User: The target is a putative phosphonate metabolism protein from Paracoccus, and the binder is an 88-residue minibinder.

Target: MDAYRRFAIYYTPPPGEFADFGASWLGWDPRSVRAVAQPEISGLDPGRITQAPRKYGFHATLKAPFRLHPDRRAEGLEAAVRAVAGRLSPVTLSGLKLSRIGSFLALTPQGDPAALNRLAGEIVTGLDDWRAPLSDAEIARRRPESLSAMQRRYLDKWGYPYVLDEFRFHMTLTGPLDASDAQTVRAALVPRLALLPEPFVIDAISLVGEAGDGRFHLIRRIAL

Starting design: SELEELIELALDADKREEFVEKINNASDELVSELLDYMLEHPEDFFDIEMLQIGEIFGAIDAKAEQTPELKAKMKELIRKYEEYQENN

A model of the two together, with the target as the first chain:
Amino acid sequence: MDAYRRFAIYYTPPPGEFADFGASWLGWDPRSVRAVAQPEISGLDPGRITQAPRKYGFHATLKAPFRLHPDRRAEGLEAAVRAVAGRLSPVTLSGLKLSRIGSFLALTPQGDPAALNRLAGEIVTGLDDWRAPLSDAEIARRRPESLSAMQRRYLDKWGYPYVLDEFRFHMTLTGPLDASDAQTVRAALVPRLALLPEPFVIDAISLVGEAGDGRFHLIRRIAL
Amino acid sequence: SELEELIELALDADKREEFVEKINNASDELVSELLDYMLEHPEDFFDIEMLQIGEIFGAIDAKAEQTPELKAKMKELIRKYEEYQENN
Repeated sequence: MDAYRRFAIYYTPPPGEFADFGASWLGWDPRSVRAVAQPEISGLDPGRITQAPRKYGFHATLKAPFRLHPDRRAEGLEAAVRAVAGRLSPVTLSGLKLSRIGSFLALTPQGDPAALNRLAGEIVTGLDDWRAPLSDAEIARRRPESLSAMQRRYLDKWGYPYVLDEFRFHMTLTGPLDASDAQTVRAALVPRLALLPEPFVIDAISLVGEAGDGRFHLIRRIAL
Repeated sequence: SELEELIELALDADKREEFVEKINNASDELVSELLDYMLEHPEDFFDIEMLQIGEIFGAIDAKAEQTPELKAKMKELIRKYEEYQENN
């Protein structure tokens, strides 16, 4: 716990084929804390096109990485996450789909995300007193001039711009791709889409930690 | 200038739709100037949050795919972004 620079709350798949696909696809497994061999993609380097999301592991963000508040001790964080989890209910959606978000590929929810958005909002607000305020350098690095007015207010209040009504659940599969590379990668992913859960159920949240090398480790998957 | 306006639109999330519209109607020369600027000034763009940078790159790429020279610059920009992320 004290070895981590930051903490986050993610959705991570339960143990099984979906989780194993994500770890292999990105080349990093936060559960075992190991690099994983990636599938070949004809004409592309899988290591390069998945480099941007790799350090996080296969996940969706519910509460973005944060430094621990100076008045809090890491030993208490898991219990706080369990308390928030105990006030939440599992969320069920009809599935996940492969989507292009701007220039990168991700899995996005099928069905009405309202309960999912409320779940993420409760986690953000319920754990906010565990988050250190952003430093001026951290704020500047986030380029607030490049954010919408609401996103800037959320950055100031919650330490992250994509929360509450700015929250969009997604599980990132690539960094930015041009259109031709996106088509090639999509074709490589199509055979793997049978692994996507149907229905898509969030019945646990995951406490994760950022190690000194920037890689994220699964600390605890906590049932809702 | 027209380039300066385009850069300002790229960097303002409240004006993303306006940026997309302006890119779609931009000349190849203007898009080439924007790409050159981004390649010369990665610090202005590459620390932007991934959701935002994805939208910016996506809009530029949709235009750049139509021209071999712009397509090459877009690939170079993506490669430079990947290198930046690995080192930071």

How does the binder sit?

Model: Its fourth helix lays Met50 and Leu51 against the target's Phe104, its fifth forms salt bridges with target Arg48, Asp178 and Asp181, and an early loop bonds to the backbone of target Ser146. All structures and outcomes here are computed; none of these binders has been made or tested.

User: Binder Glu82 rests against target Arg48 in a salt bridge. What does E82N do?

Model: It scores below the start. The shorter, neutral Asn82 only grazes target Arg48, Gln51 and Pro176, so losing the charge pair is the likely cost.

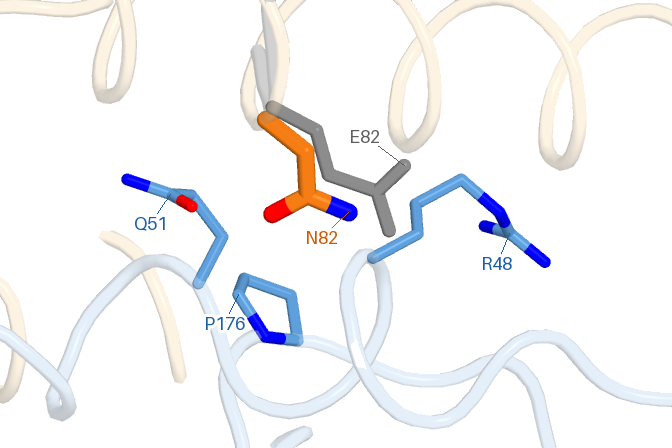
E82N is shown with the old side chain gray, the new one orange, and target Arg48, Gln51 and Pro176 blue. Here and below, any dashes link polar atoms that lie close in one sampled model; a bond that most other predictions lack is treated as absent in the text.

User: What about L51G with E86A? Leu51 sits against target Phe104, Tyr162 and His170, while Glu86 brushes target Gln51.

Model: This design ranks far worse than the start. Ala86 gains a backbone hydrogen bond to target Gln51, but Gly51 makes no lasting contact. Uncovering the aromatic patch and loosening the helix with glycine are plausible causes, though neither change is isolated.

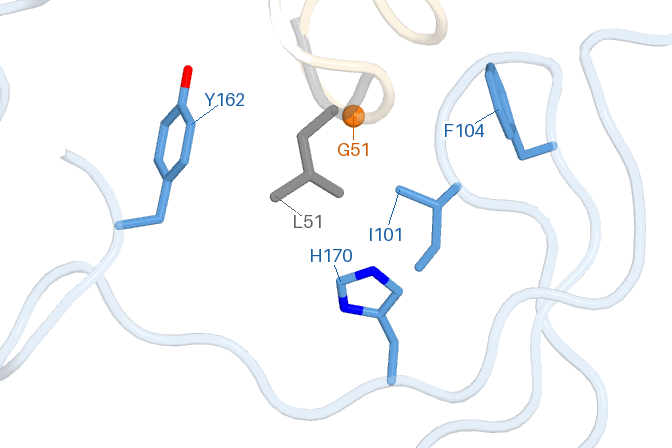
L51G is shown with target Ile101, Phe104, Tyr162 and His170.

User: And L51F, at that same aromatic patch?

Model: Predicted binding is essentially unchanged, so the start remains the working design. Phe51 keeps leucine's partners and adds target Ile101 and Arg168, but binder Glu49 loses its salt bridge to target Arg142, perhaps cancelling the gain.

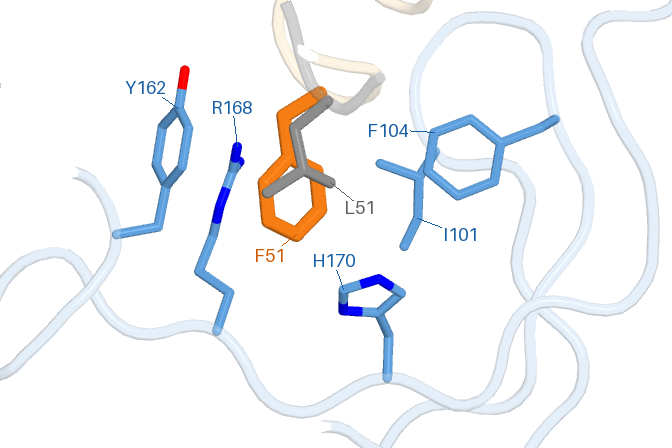
L51F is shown with target Ile101, Phe104, Tyr162, Arg168 and His170.

User: Binder Gly54 hydrogen-bonds through its backbone to target Ser103. How does G54A fare?

Model: The modelled interaction gets stronger, and this becomes the working design. Ala54 keeps the bond between backbones and touches target Phe104, while binder Gln52 shifts from target Gln151 and Tyr162 to Ser146. The methyl probably fills a small gap and steadies the helix.

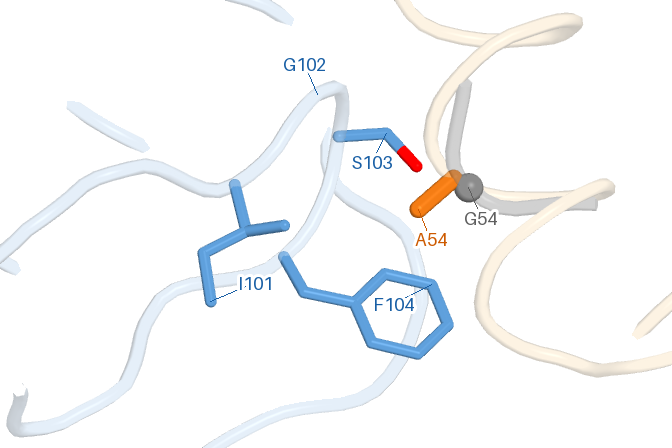
G54A is shown with target Ile101, Gly102, Ser103 and Phe104.

User: Suppose we add L51F and E82N. Leu51 now leans on target Tyr162, and Glu82 still pairs with target Arg48.

Model: The pair scores far below the working design. Phe51 spreads across the aromatic patch, but Asn82 gives up the salt bridge. That loss probably contributes, since E82N also hurts alone.

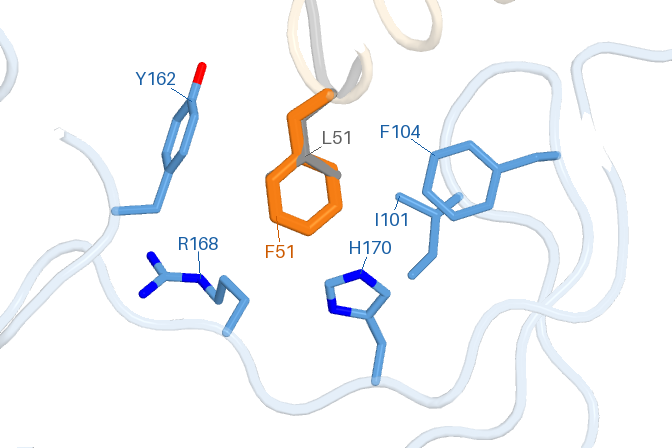
L51F appears beside target Ile101, Phe104, Tyr162, Arg168 and His170.

User: What of A13H, D14Q and R79D? On the target, Ala13 meets Ser146, Leu147 and Ser148, Asp14 meets Ser148 and Ala149, and Arg79 lies against the like-charged Arg48.

Model: Together they are predicted to diminish binding greatly. His13 hydrogen-bonds to target Tyr162 and Asp79 pairs with target Arg48, but Gln14 lacks the bond to target Ala149, and salt bridges to target Arg142 and Arg143 vanish. Disturbed loop contacts may outweigh the gains, though no single change can be blamed.

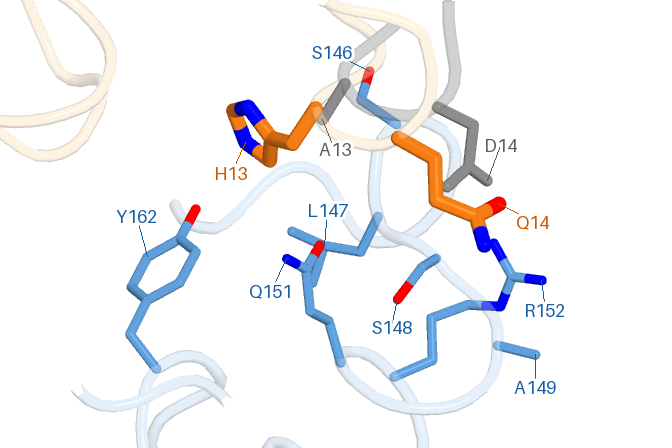
A13H and D14Q appear with target Ser146, Leu147, Ser148, Ala149 and Tyr162.

User: Does L51F alone, replacing the leucine on target Tyr162, matter with binder Ala54 in place?

Model: It ranks worse than the working design. Phe51 adds target Ile101, Arg168 and His170, but the binder's Asp14 and Gln52 lose hydrogen bonds to target Ala149 and Ser146. Fitting the ring seems to carry a cost that depends on its neighbours.

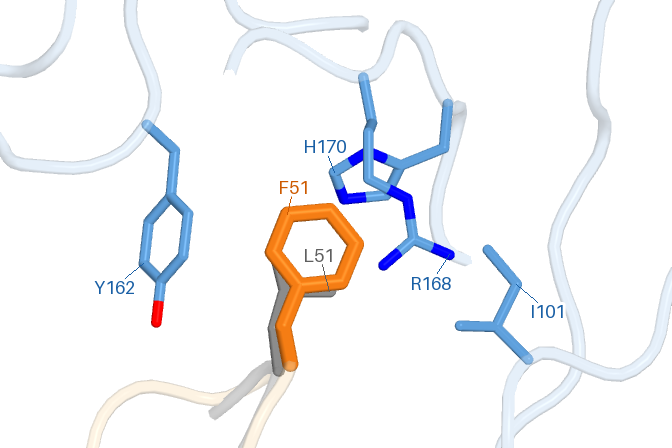
L51F appears with target Ile101, Tyr162, Arg168 and His170.

User: How about L11K, E65D and R79D? Leu11 skims target Glu145 and Ser146, Glu65 rests on target Ala179, and Arg79 adjoins target Arg48.

Model: The modelled interaction gets much weaker. Lys11 stays peripheral, Asp65 hardly reaches target Ala179, and Asp79 bridges to target Arg48, while binder Asp47 loses its bridge to target Arg143. Aspartate suits helices poorly, which might contribute, but the causes cannot be separated.

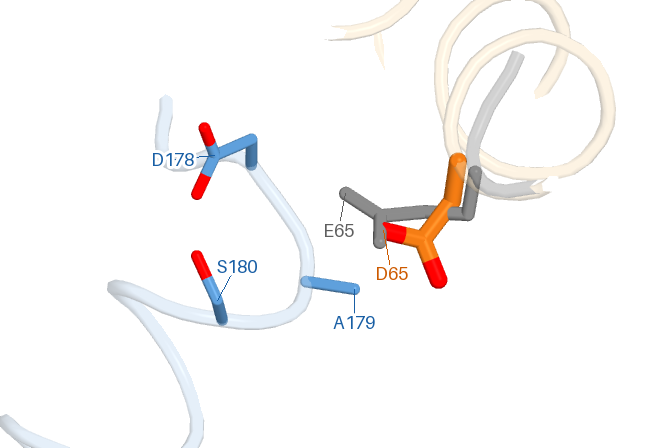
E65D is drawn with target Asp178, Ala179 and Ser180.

User: Consider I48M, D61R and I78L. Ile48 touches target Arg143, Asp61 pairs with target Arg100 and meets Asp178 and Ala179, and Ile78 lies on target Leu177 and Asp178.

Model: This design ranks far worse. Its placement is too uncertain to read contacts from. Arg61 could repel target Arg100, but that is conjecture.

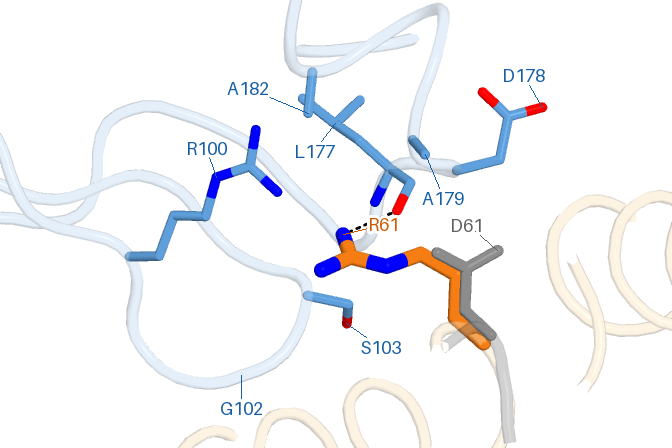
D61R is drawn with target Arg100, Leu177, Asp178 and Ala179.

User: Starting from those same contacts, what do I48L and D61S do?

Model: They are predicted to boost binding, and both join G54A in the working design. Leu48 stays on target Arg143. Ser61 drops the salt bridge but keeps target Asp178 and Ala179, and the binder's Leu11 and Lys71 gain hydrogen bonds to target Ser146 and Ser180. A neutral serine may sit more easily beside the acidic Asp178, though either change could be responsible.

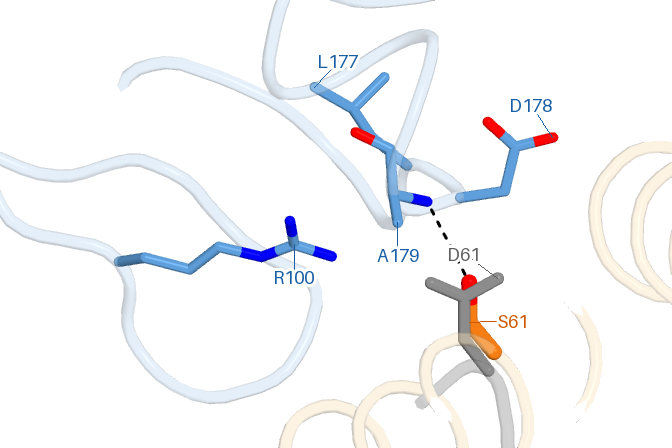
D61S is drawn with target Arg100, Leu177, Asp178 and Ala179.

User: Binder Ile53 lightly contacts target Ser103, Phe104 and Pro176. What happens with I53V?

Model: It scores about level with the working design and is not kept. Val53 only brushes target Ser103, suggesting this side chain contributes little.

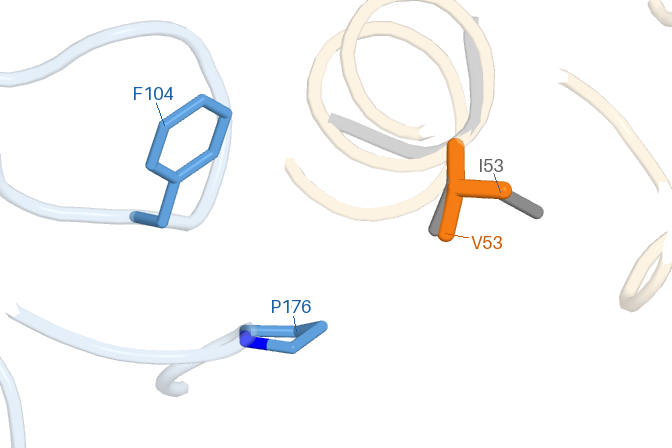
I53V is shown with target Phe104 and Pro176.

User: And L48F with R79L, where Leu48 touches target Arg143 and Arg79 touches target Arg48?

Model: That combination scores far below the working design. Phe48 adds target Ser146 and Leu79 stays on target Arg48 without the like charge, while binder Glu49 leaves target Pro161. These contacts do not explain so large a drop.

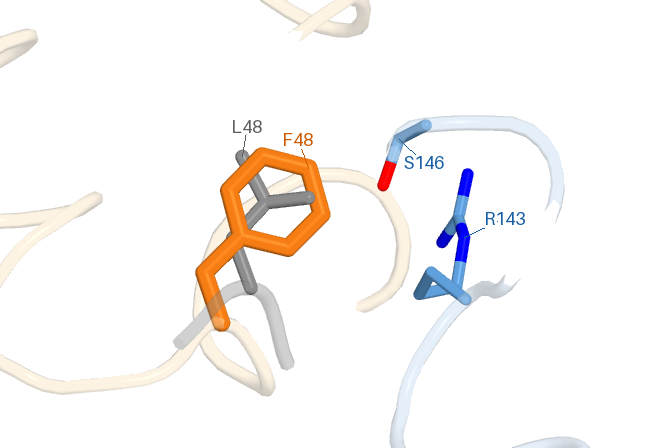
L48F is shown with target Arg143 and Ser146.

User: What about A54G, R79E and E82I? Ala54 meets target Ser103 and Phe104, and the other two lie against target Arg48.

Model: The modelled interaction gets weaker. Glu79 takes over the salt bridge and Ile82 contacts target Arg48 and Gln51, but Gly54 loses target Phe104. The missing methyl probably matters, given the earlier gain from G54A.

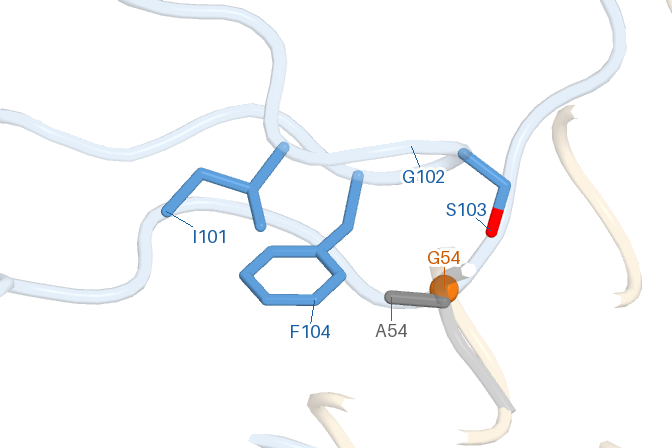
A54G appears with target Ile101, Gly102, Ser103 and Phe104.

User: How do M50W, L51F and Q85Y fare? Met50 rests on target Phe104, Leu51 on target Tyr162, and Gln85 scarcely reaches target Gln51.

Model: This design ranks better and becomes the working design. On the target, Trp50 spans Ala52, Phe104, Thr172, Gly175 and Pro176; Phe51 covers Ile101, Tyr162, Arg168 and His170; and Tyr85 meets Ala52. The rings plausibly bury more surface. Since L51F alone brings no gain in earlier designs, the benefit probably involves one or both of its companions.

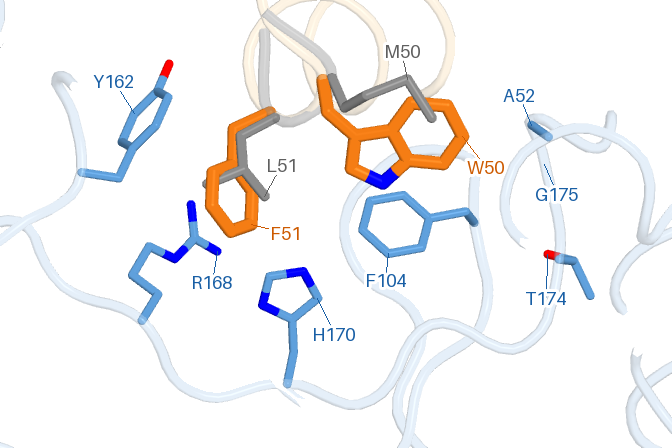
M50W and L51F appear with target Ala52, Phe104, Tyr162, Arg168, His170 and Gly175.

User: And A54I with E86R? Ala54 still meets target Ser103 and Phe104, and Glu86 now lies against target Gln51.

Model: They are predicted to diminish binding. Ile54 adds target Ile101, but Arg86 nearly leaves target Gln51, and binder Trp50 loses target Thr172. The branched isoleucine may nudge the helix, although the arginine could also be the cause.

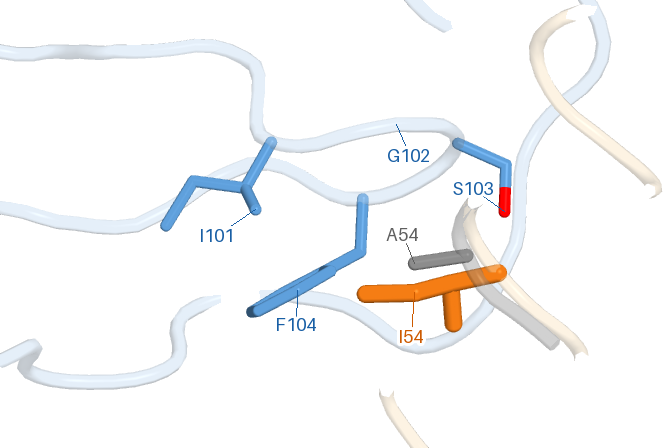
A54I is drawn with target Ile101, Gly102, Ser103 and Phe104.

User: Which design comes out best overall?

Model: The one carrying I48L, M50W, L51F, G54A, D61S and Q85Y. It ranks far better than the start, with a confidently predicted interface.

Final design: SELEELIELALDADKREEFVEKINNASDELVSELLDYMLEHPEDFFDLEWFQIAEIFGAISAKAEQTPELKAKMKELIRKYEEYYENN

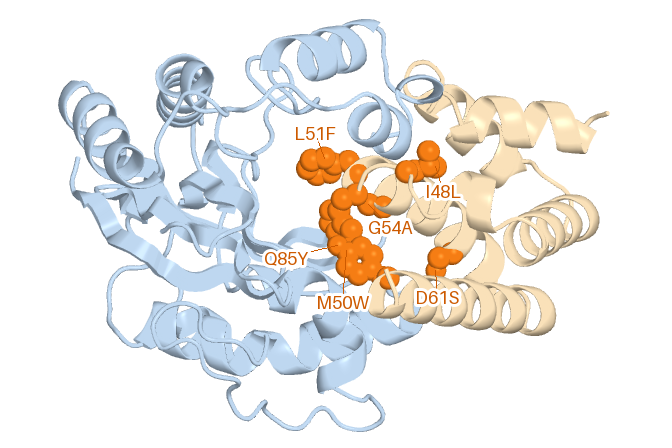
The final complex has the target in pale blue and the binder in pale orange, with changed side chains as orange spheres.

User: What does this target want from a binder?

Model: The predictions favor a hydrophobic core on the binder's fourth helix: Trp50 and Phe51 around target Phe104 and Tyr162, with Phe57 on target Pro176 and a small alanine at 54 whose backbone bonds to target Ser103. The rings at 50, 51 and 85 are supported as a set, as are Leu48 and the small, neutral Ser61.

Around that core, the favored design keeps acidic Glu82 against target Arg48, Glu49 against target Arg142, basic Lys75 against target Asp178 and Asp181, and Ala13 on the backbone of target Ser146.

The predictions disfavor asparagine at binder position 82 and glycine at 54. Glycine at 51, isoleucine at 54, arginine at 61 and replacements of Arg79 also appear in poorer designs, though only alongside other changes. An added contact or charge pair does not reliably improve predicted binding, especially when nearby hydrogen bonds and salt bridges give way.